Client: Which surface of this bacterial WYL domain-containing protein does my antibody Fv cover?

Target: MNLDEKKAVRILYTNYRGETALRVVYPERIVFDSTDWHPEQQWLLEAFDQDRGAVRLFAMKDIKAWVEME

Starting Fv: VH: QVQLVQSGAEVKKPGASVKVSCKASGYNSYYHPINWVRQAPGQGLEWMGWIIFAVQLTNYAQKVQGRVTMTADTSTSTAYMDLRSLRSDDTAVYYCARLHVDDDDYSPIGIDVWGQGTTVTVSS VL: DIVMTQTPLSLSVTPGQPASISCKSSQSLLASDGKYRLYWYLQKPGQPPQLLIYEVSNRFSGVPDRFSGSGSGTDFTLKISRVEAEDVGIYYCMQLLNARATFGQGTKVEIK

Consultant: It covers the target's N-terminus, a strand surface around Phe48 and Val55, and the loop carrying Asp51 and Arg52. All structures and binding effects here are computed, not measured. Numbering runs sequentially along each chain; binder residues are marked VH or VL, and unmarked ones are the target's.

Client: The first step puts phenylalanine in place of VH Leu57 and VH Tyr106, and lysine in place of VH Asp103. Which binds more tightly, this variant or the reference, our best design so far?

Consultant: The reference is predicted to, by far. Its VH Leu57 nestles against Leu3, Lys6 and Phe48, and VH Tyr106 against Arg52 and Arg56. The variant finds no reliable binding position, so the contacts cannot identify a culprit.

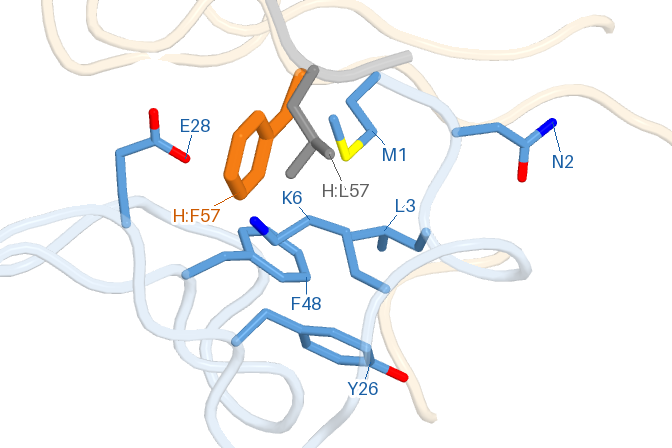
Phenylalanine in place of VH Leu57 near Leu3, Lys6 and Phe48, with the old side chain gray, the new one orange and the target blue. Only one of the repeated predictions is pictured each time, with dashes for its possible hydrogen bonds; only those that persist from model to model count as bonds in the text.

Client: Would phenylalanine in place of VH Tyr31, valine in place of VH Ile52 and tyrosine in place of VH Asp104 be a gain or a loss?

Consultant: Neither, by prediction. VH Phe31 lacks the hydroxyl to hydrogen-bond with Glu46, but VH Tyr30 takes up that bond, perhaps compensating. VH Val52 still meets Phe48 and Val55, and VH Tyr104 still meets Trp37.

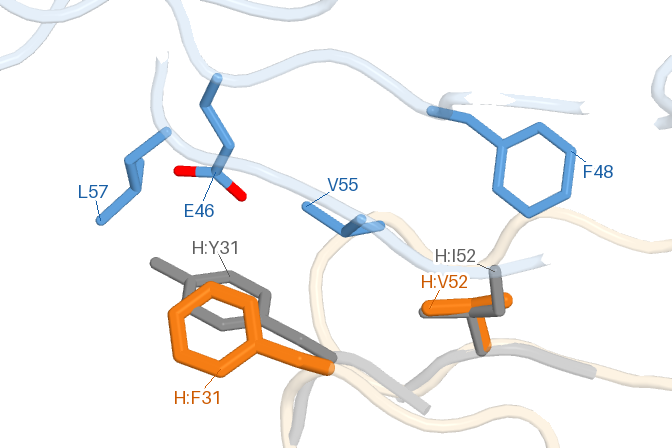
Phenylalanine in place of VH Tyr31 and valine in place of VH Ile52, near Glu46, Phe48 and Val55.

Client: Would valine in place of VH Tyr31 and tyrosine in place of VH Val55 be a step backward?

Consultant: No, a predicted step forward, and our new reference. VH Val31 gives up Glu46 but keeps the backbone hydrogen bond to Val55. VH Tyr55 spans Glu28, Glu46 and Val55, where valine reached only Glu28, so the broad ring plausibly covers the strands better. Elsewhere, VH Asp105 gains a hydrogen bond to Asn15 and salt bridges to Arg23 and Arg56.

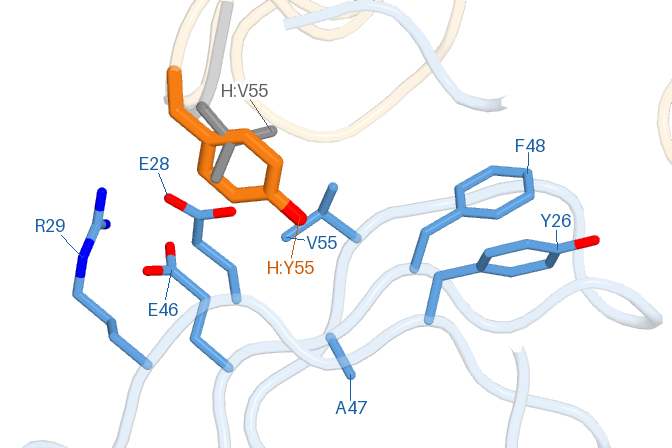
Tyrosine in place of VH Val55, near Glu28, Glu46 and Val55.

Client: Take proline in place of VH Val31, serine in place of VH Tyr55 and arginine in place of VL Ser32. Binding stays about equal: true or false?

Consultant: False; predicted binding is worse. Proline preserves the Val55 contacts, and VL Arg32 turns a hydrogen bond with Asp51 into a salt bridge. But little VH Ser55 reaches only Glu28, and that lost coverage may outweigh the new charge pair.

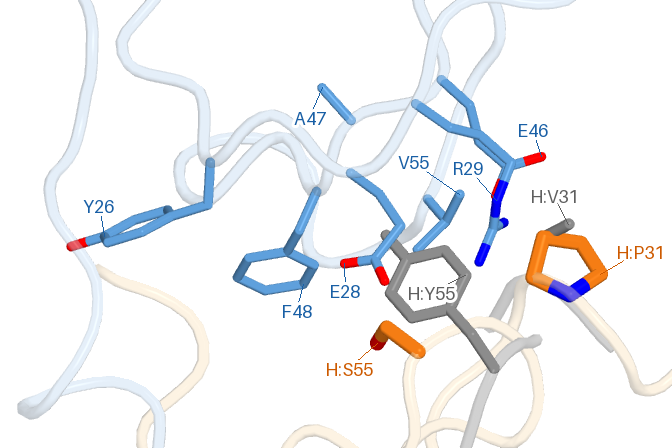
Serine in place of VH Tyr55 and proline in place of VH Val31, near Glu28, Glu46 and Val55.

Client: With lysine in place of VH Thr58 and isoleucine in place of VH Val101, does the variant or the reference bind more tightly?

Consultant: The reference, by a wide computed margin. VH Lys58 keeps the backbone pairing with Met1 and Leu3 but loses threonine's side-chain hydrogen bond to the Met1 backbone. VH Ile101 only grazes Arg52 and Ala54, where valine sat snugly. VH Asp105 also loses its polar partners, so several losses may add up.

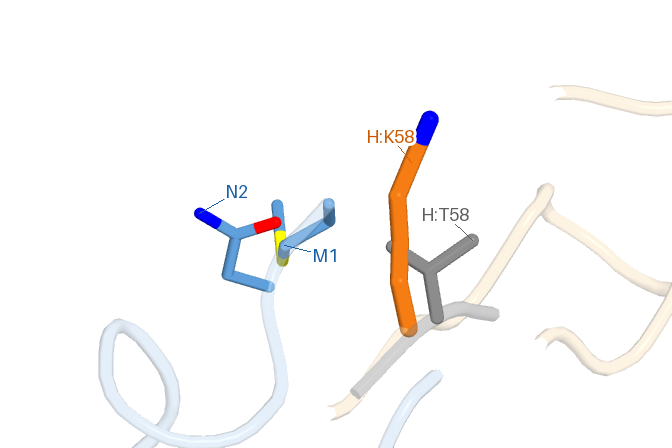
Lysine in place of VH Thr58, beside Met1 and Asn2.

Client: Are phenylalanine in place of VH Gln56 and tryptophan in place of VH Val101 a gain or a loss?

Consultant: A predicted loss. VH Phe56 keeps the same backbone bond to Met1. VH Trp101 leaves Arg52 to lie against Gly53, Ala54 and Arg56. Its bulk may suit this loop poorly, though the contacts give no clear explanation.

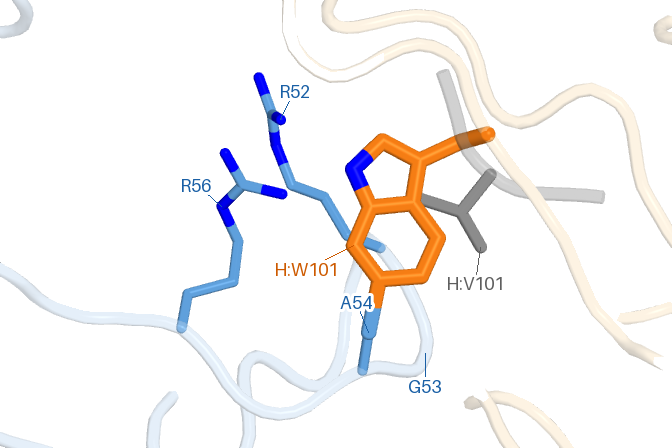
Tryptophan in place of VH Val101, near Arg52, Gly53, Ala54 and Arg56.

Client: Would serine in place of VH Ala54, with isoleucine in place of both VH Leu57 and VH Thr58, set us back?

Consultant: Yes, modelled binding worsens sharply. VH Ser54 lets go of Val55, and VH Ile57 trades Met1 and Phe48 for Lys6 and Glu28, probably weakening the hydrophobic seal. VH Ile58, like lysine, lacks the hydroxyl that bonded to Met1, and the VH Asp105 network again disappears.

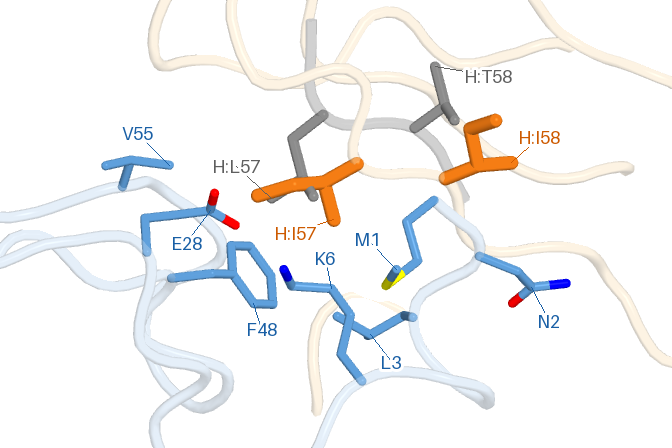
Isoleucine in place of VH Leu57 and VH Thr58, near Met1, Leu3 and Phe48.

Client: I claim that isoleucine in place of VH Trp50 and tyrosine in place of VL Asp33 leave binding about equal. True?

Consultant: False; the prediction is far worse, with no dependable arrangement of the complex. In the reference, VH Trp50 covers Leu3 and Phe48, while VL Asp33 merely brushes Asp51. That makes the missing ring the likelier cause.

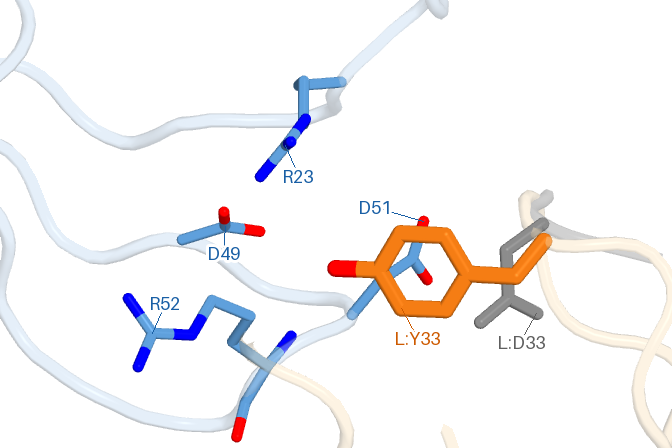
Tyrosine in place of VL Asp33, laid onto the reference's pose near Asp51 and Arg52.

Client: Compare the reference with lysine in place of VH His100 and aspartate in place of VH Tyr106. Which binds more tightly?

Consultant: The variant is predicted to, and it becomes the reference. VH Tyr106 only skimmed Arg17 and Arg52, whereas aspartate forms a salt bridge with Arg17. An acid plausibly suits this arginine-rich area. Neither residue at VH position 100 makes lasting contact, though an indirect effect is possible.

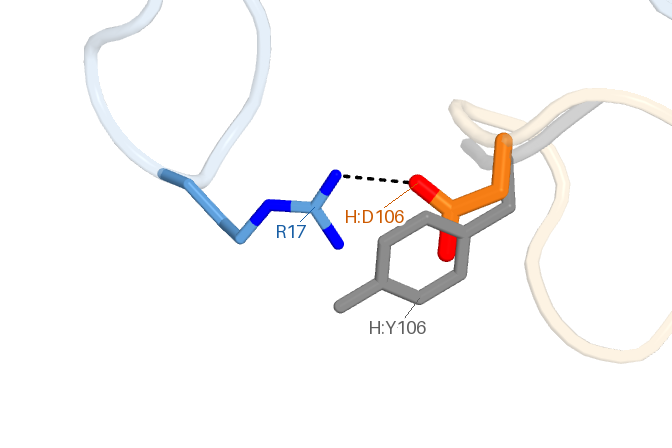
Aspartate in place of VH Tyr106, beside Arg17.

Client: Gain or loss: serine in place of VH Val101, tyrosine in place of VH Gly110 and lysine in place of VL Asp33?

Consultant: A predicted gain, so all three carry forward. VH Ser101 hydrogen-bonds to the backbone of Arg52, which valine by now scarcely reached. VL Lys33 pairs with Glu19, where aspartate had only glancing contacts with Asp51 and Arg52. VH position 110 stays off the target, while VH Asp103 gains a salt bridge to Arg56. Better polar matching seems the likely reason.

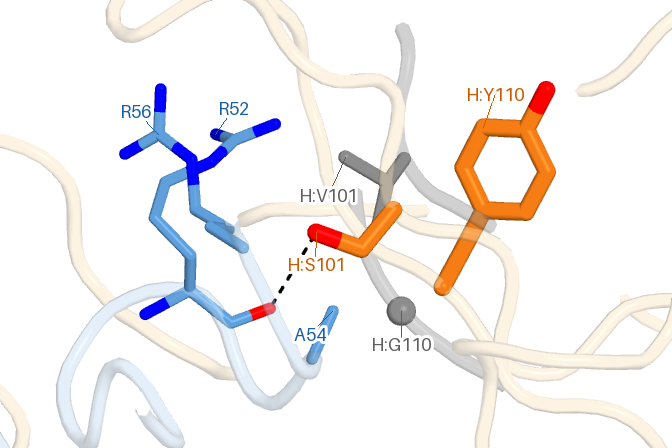
Serine in place of VH Val101 and tyrosine in place of VH Gly110, with Arg52, Ala54 and Arg56.

Client: Would arginine in place of both VH Tyr55 and VH Asp105 be a step backward?

Consultant: Yes, expected binding worsens. VH Arg55 loses Glu46 and Val55 and lands beside Arg29. VH Arg105 gives up the bonds to Asn15, Arg23 and Arg56, and now rests against Arg23. Both put positive charge next to positive charge, which probably costs binding.

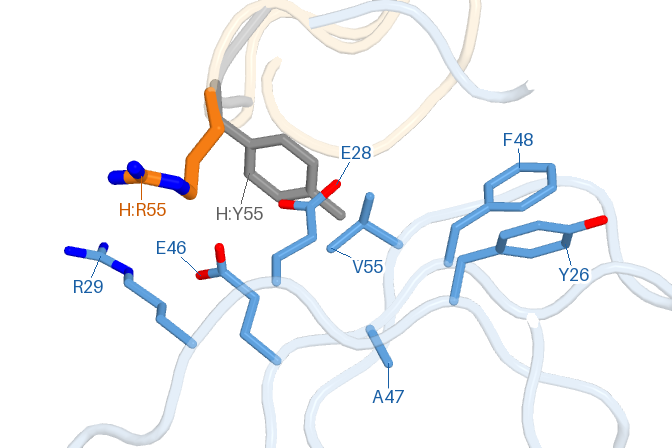
Arginine in place of VH Tyr55, near Glu28, Arg29 and Glu46.

Client: True or false: threonine in place of VH Tyr30 and aspartate in place of VH Ser107 leave binding about equal?

Consultant: True, as modelled. VH Tyr30 had only a faint contact with Glu46 to lose. VH position 107 bonds to Arg52 through its backbone, which aspartate does too, and the added charge finds no salt bridge.

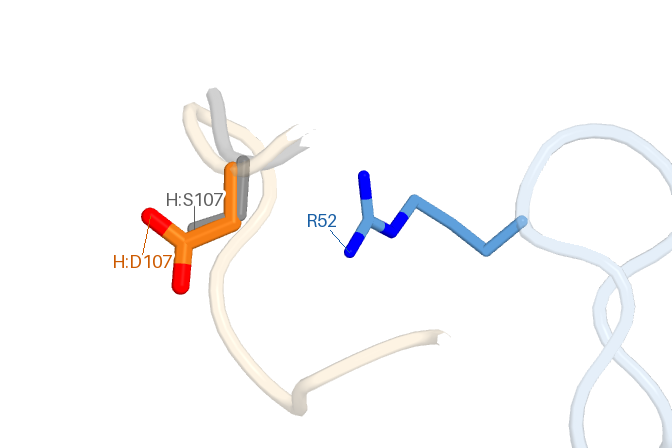
Aspartate in place of VH Ser107, beside Arg52.

Client: Given methionine in place of VH Trp50 and tyrosine in place of VH Asp104, which binds more tightly, variant or reference?

Consultant: The reference is far ahead in the predictions. VH Met50 keeps Phe48 but loses Leu3. VH Tyr104 lies against Tyr16 and Trp37, giving up a hydrogen bond to Tyr16 and a salt bridge to Arg17. That tyrosine was tolerated earlier, but the aspartate lacked these bonds then, so either mutation could hurt.

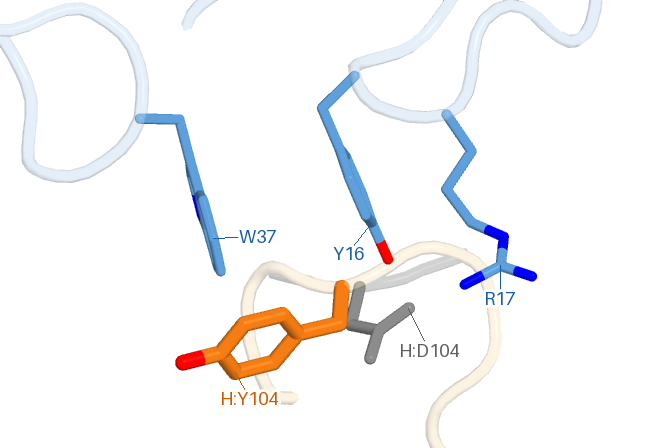
Tyrosine in place of VH Asp104, near Tyr16, Arg17 and Trp37.

Client: Take threonine in place of VH Tyr30 and aspartate in place of VH Ser107 again, adding methionine in place of VH Ile111. Gain or loss?

Consultant: Neither is predicted. The repeated pair behaves as before, keeping the backbone bond to Arg52. VH position 111 has no persistent target contact with either side chain, which may explain the tolerance.

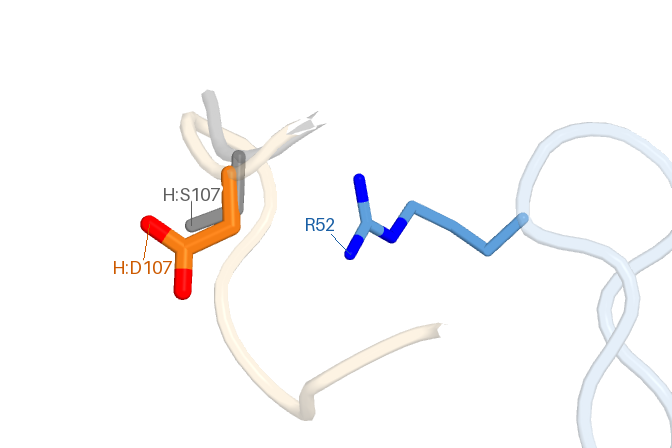
Aspartate in place of VH Ser107, with Arg52.

Client: Would tryptophan in place of VH Ile52 and isoleucine in place of VH Leu99 move us backward?

Consultant: Yes, computed binding weakens. VH Trp52 adds Ala54 to its contacts with Phe48 and Val55, but VH Val31 loses Val55 and VH Pro33 loses Gly53. The large ring may push those neighbours away. VH Ile99 also drops leucine's faint contacts with Arg52 and Gly53.

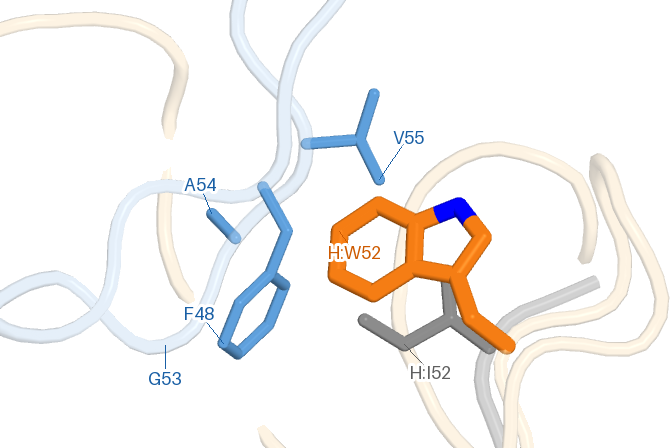
Tryptophan in place of VH Ile52, near Phe48, Ala54 and Val55.

Client: Isoleucine in place of VH Trp50 and lysine in place of VL Ser32 bind about as well as the reference. True or false?

Consultant: False; predicted binding is much worse. VH Ile50 loses both Leu3 and Phe48, and VH Val31 loses its backbone bond to Val55. VL Lys32 keeps a backbone bond to Asp51 but loses serine's side-chain bond without forming a salt bridge. Every variant lacking VH Trp50 fares badly, which suggests the ring is an anchor, though it is never changed alone.

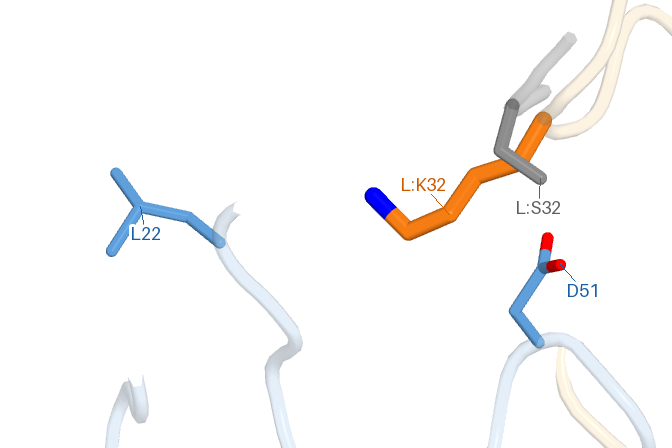
Lysine in place of VL Ser32, near Leu22 and Asp51.

Client: Which design is best overall?

Consultant: The current reference, predicted to bind far better than the start. It carries VH Val31, VH Tyr55, VH Lys100, VH Ser101, VH Asp106, VH Tyr110 and VL Lys33.

Final Fv: VH: QVQLVQSGAEVKKPGASVKVSCKASGYNSYVHPINWVRQAPGQGLEWMGWIIFAYQLTNYAQKVQGRVTMTADTSTSTAYMDLRSLRSDDTAVYYCARLKSDDDDDSPIYIDVWGQGTTVTVSS VL: DIVMTQTPLSLSVTPGQPASISCKSSQSLLASKGKYRLYWYLQKPGQPPQLLIYEVSNRFSGVPDRFSGSGSGTDFTLKISRVEAEDVGIYYCMQLLNARATFGQGTKVEIK

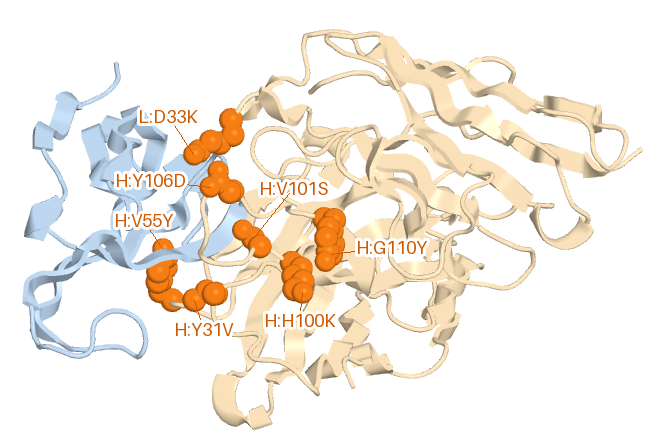
The final complex, with the target pale blue, the binder pale orange and side chains differing from the start as orange spheres.

Client: What does this target want from a binder?

Consultant: The predictions favor hydrophobic cover over Leu3, Phe48 and Val55, from VH Trp50, VH Leu57 and a modest aliphatic residue at VH position 52. They favor a broad ring at VH position 55 and the hydroxyl of VH Thr58 against Met1. Aspartates at VH positions 103 to 106 suit Arg17, Arg23 and Arg56, small polar VH Ser101 suits the Arg52 backbone, and VL Lys33 suits Glu19.

Because the mutations come in groups, each preference is an inference. On that evidence, avoid shrinking VH Trp50 or VH Tyr55, adding bulk at VH positions 52 or 101, replacing VH Leu57 or VH Thr58, and placing positive charge beside Arg23 or Arg29.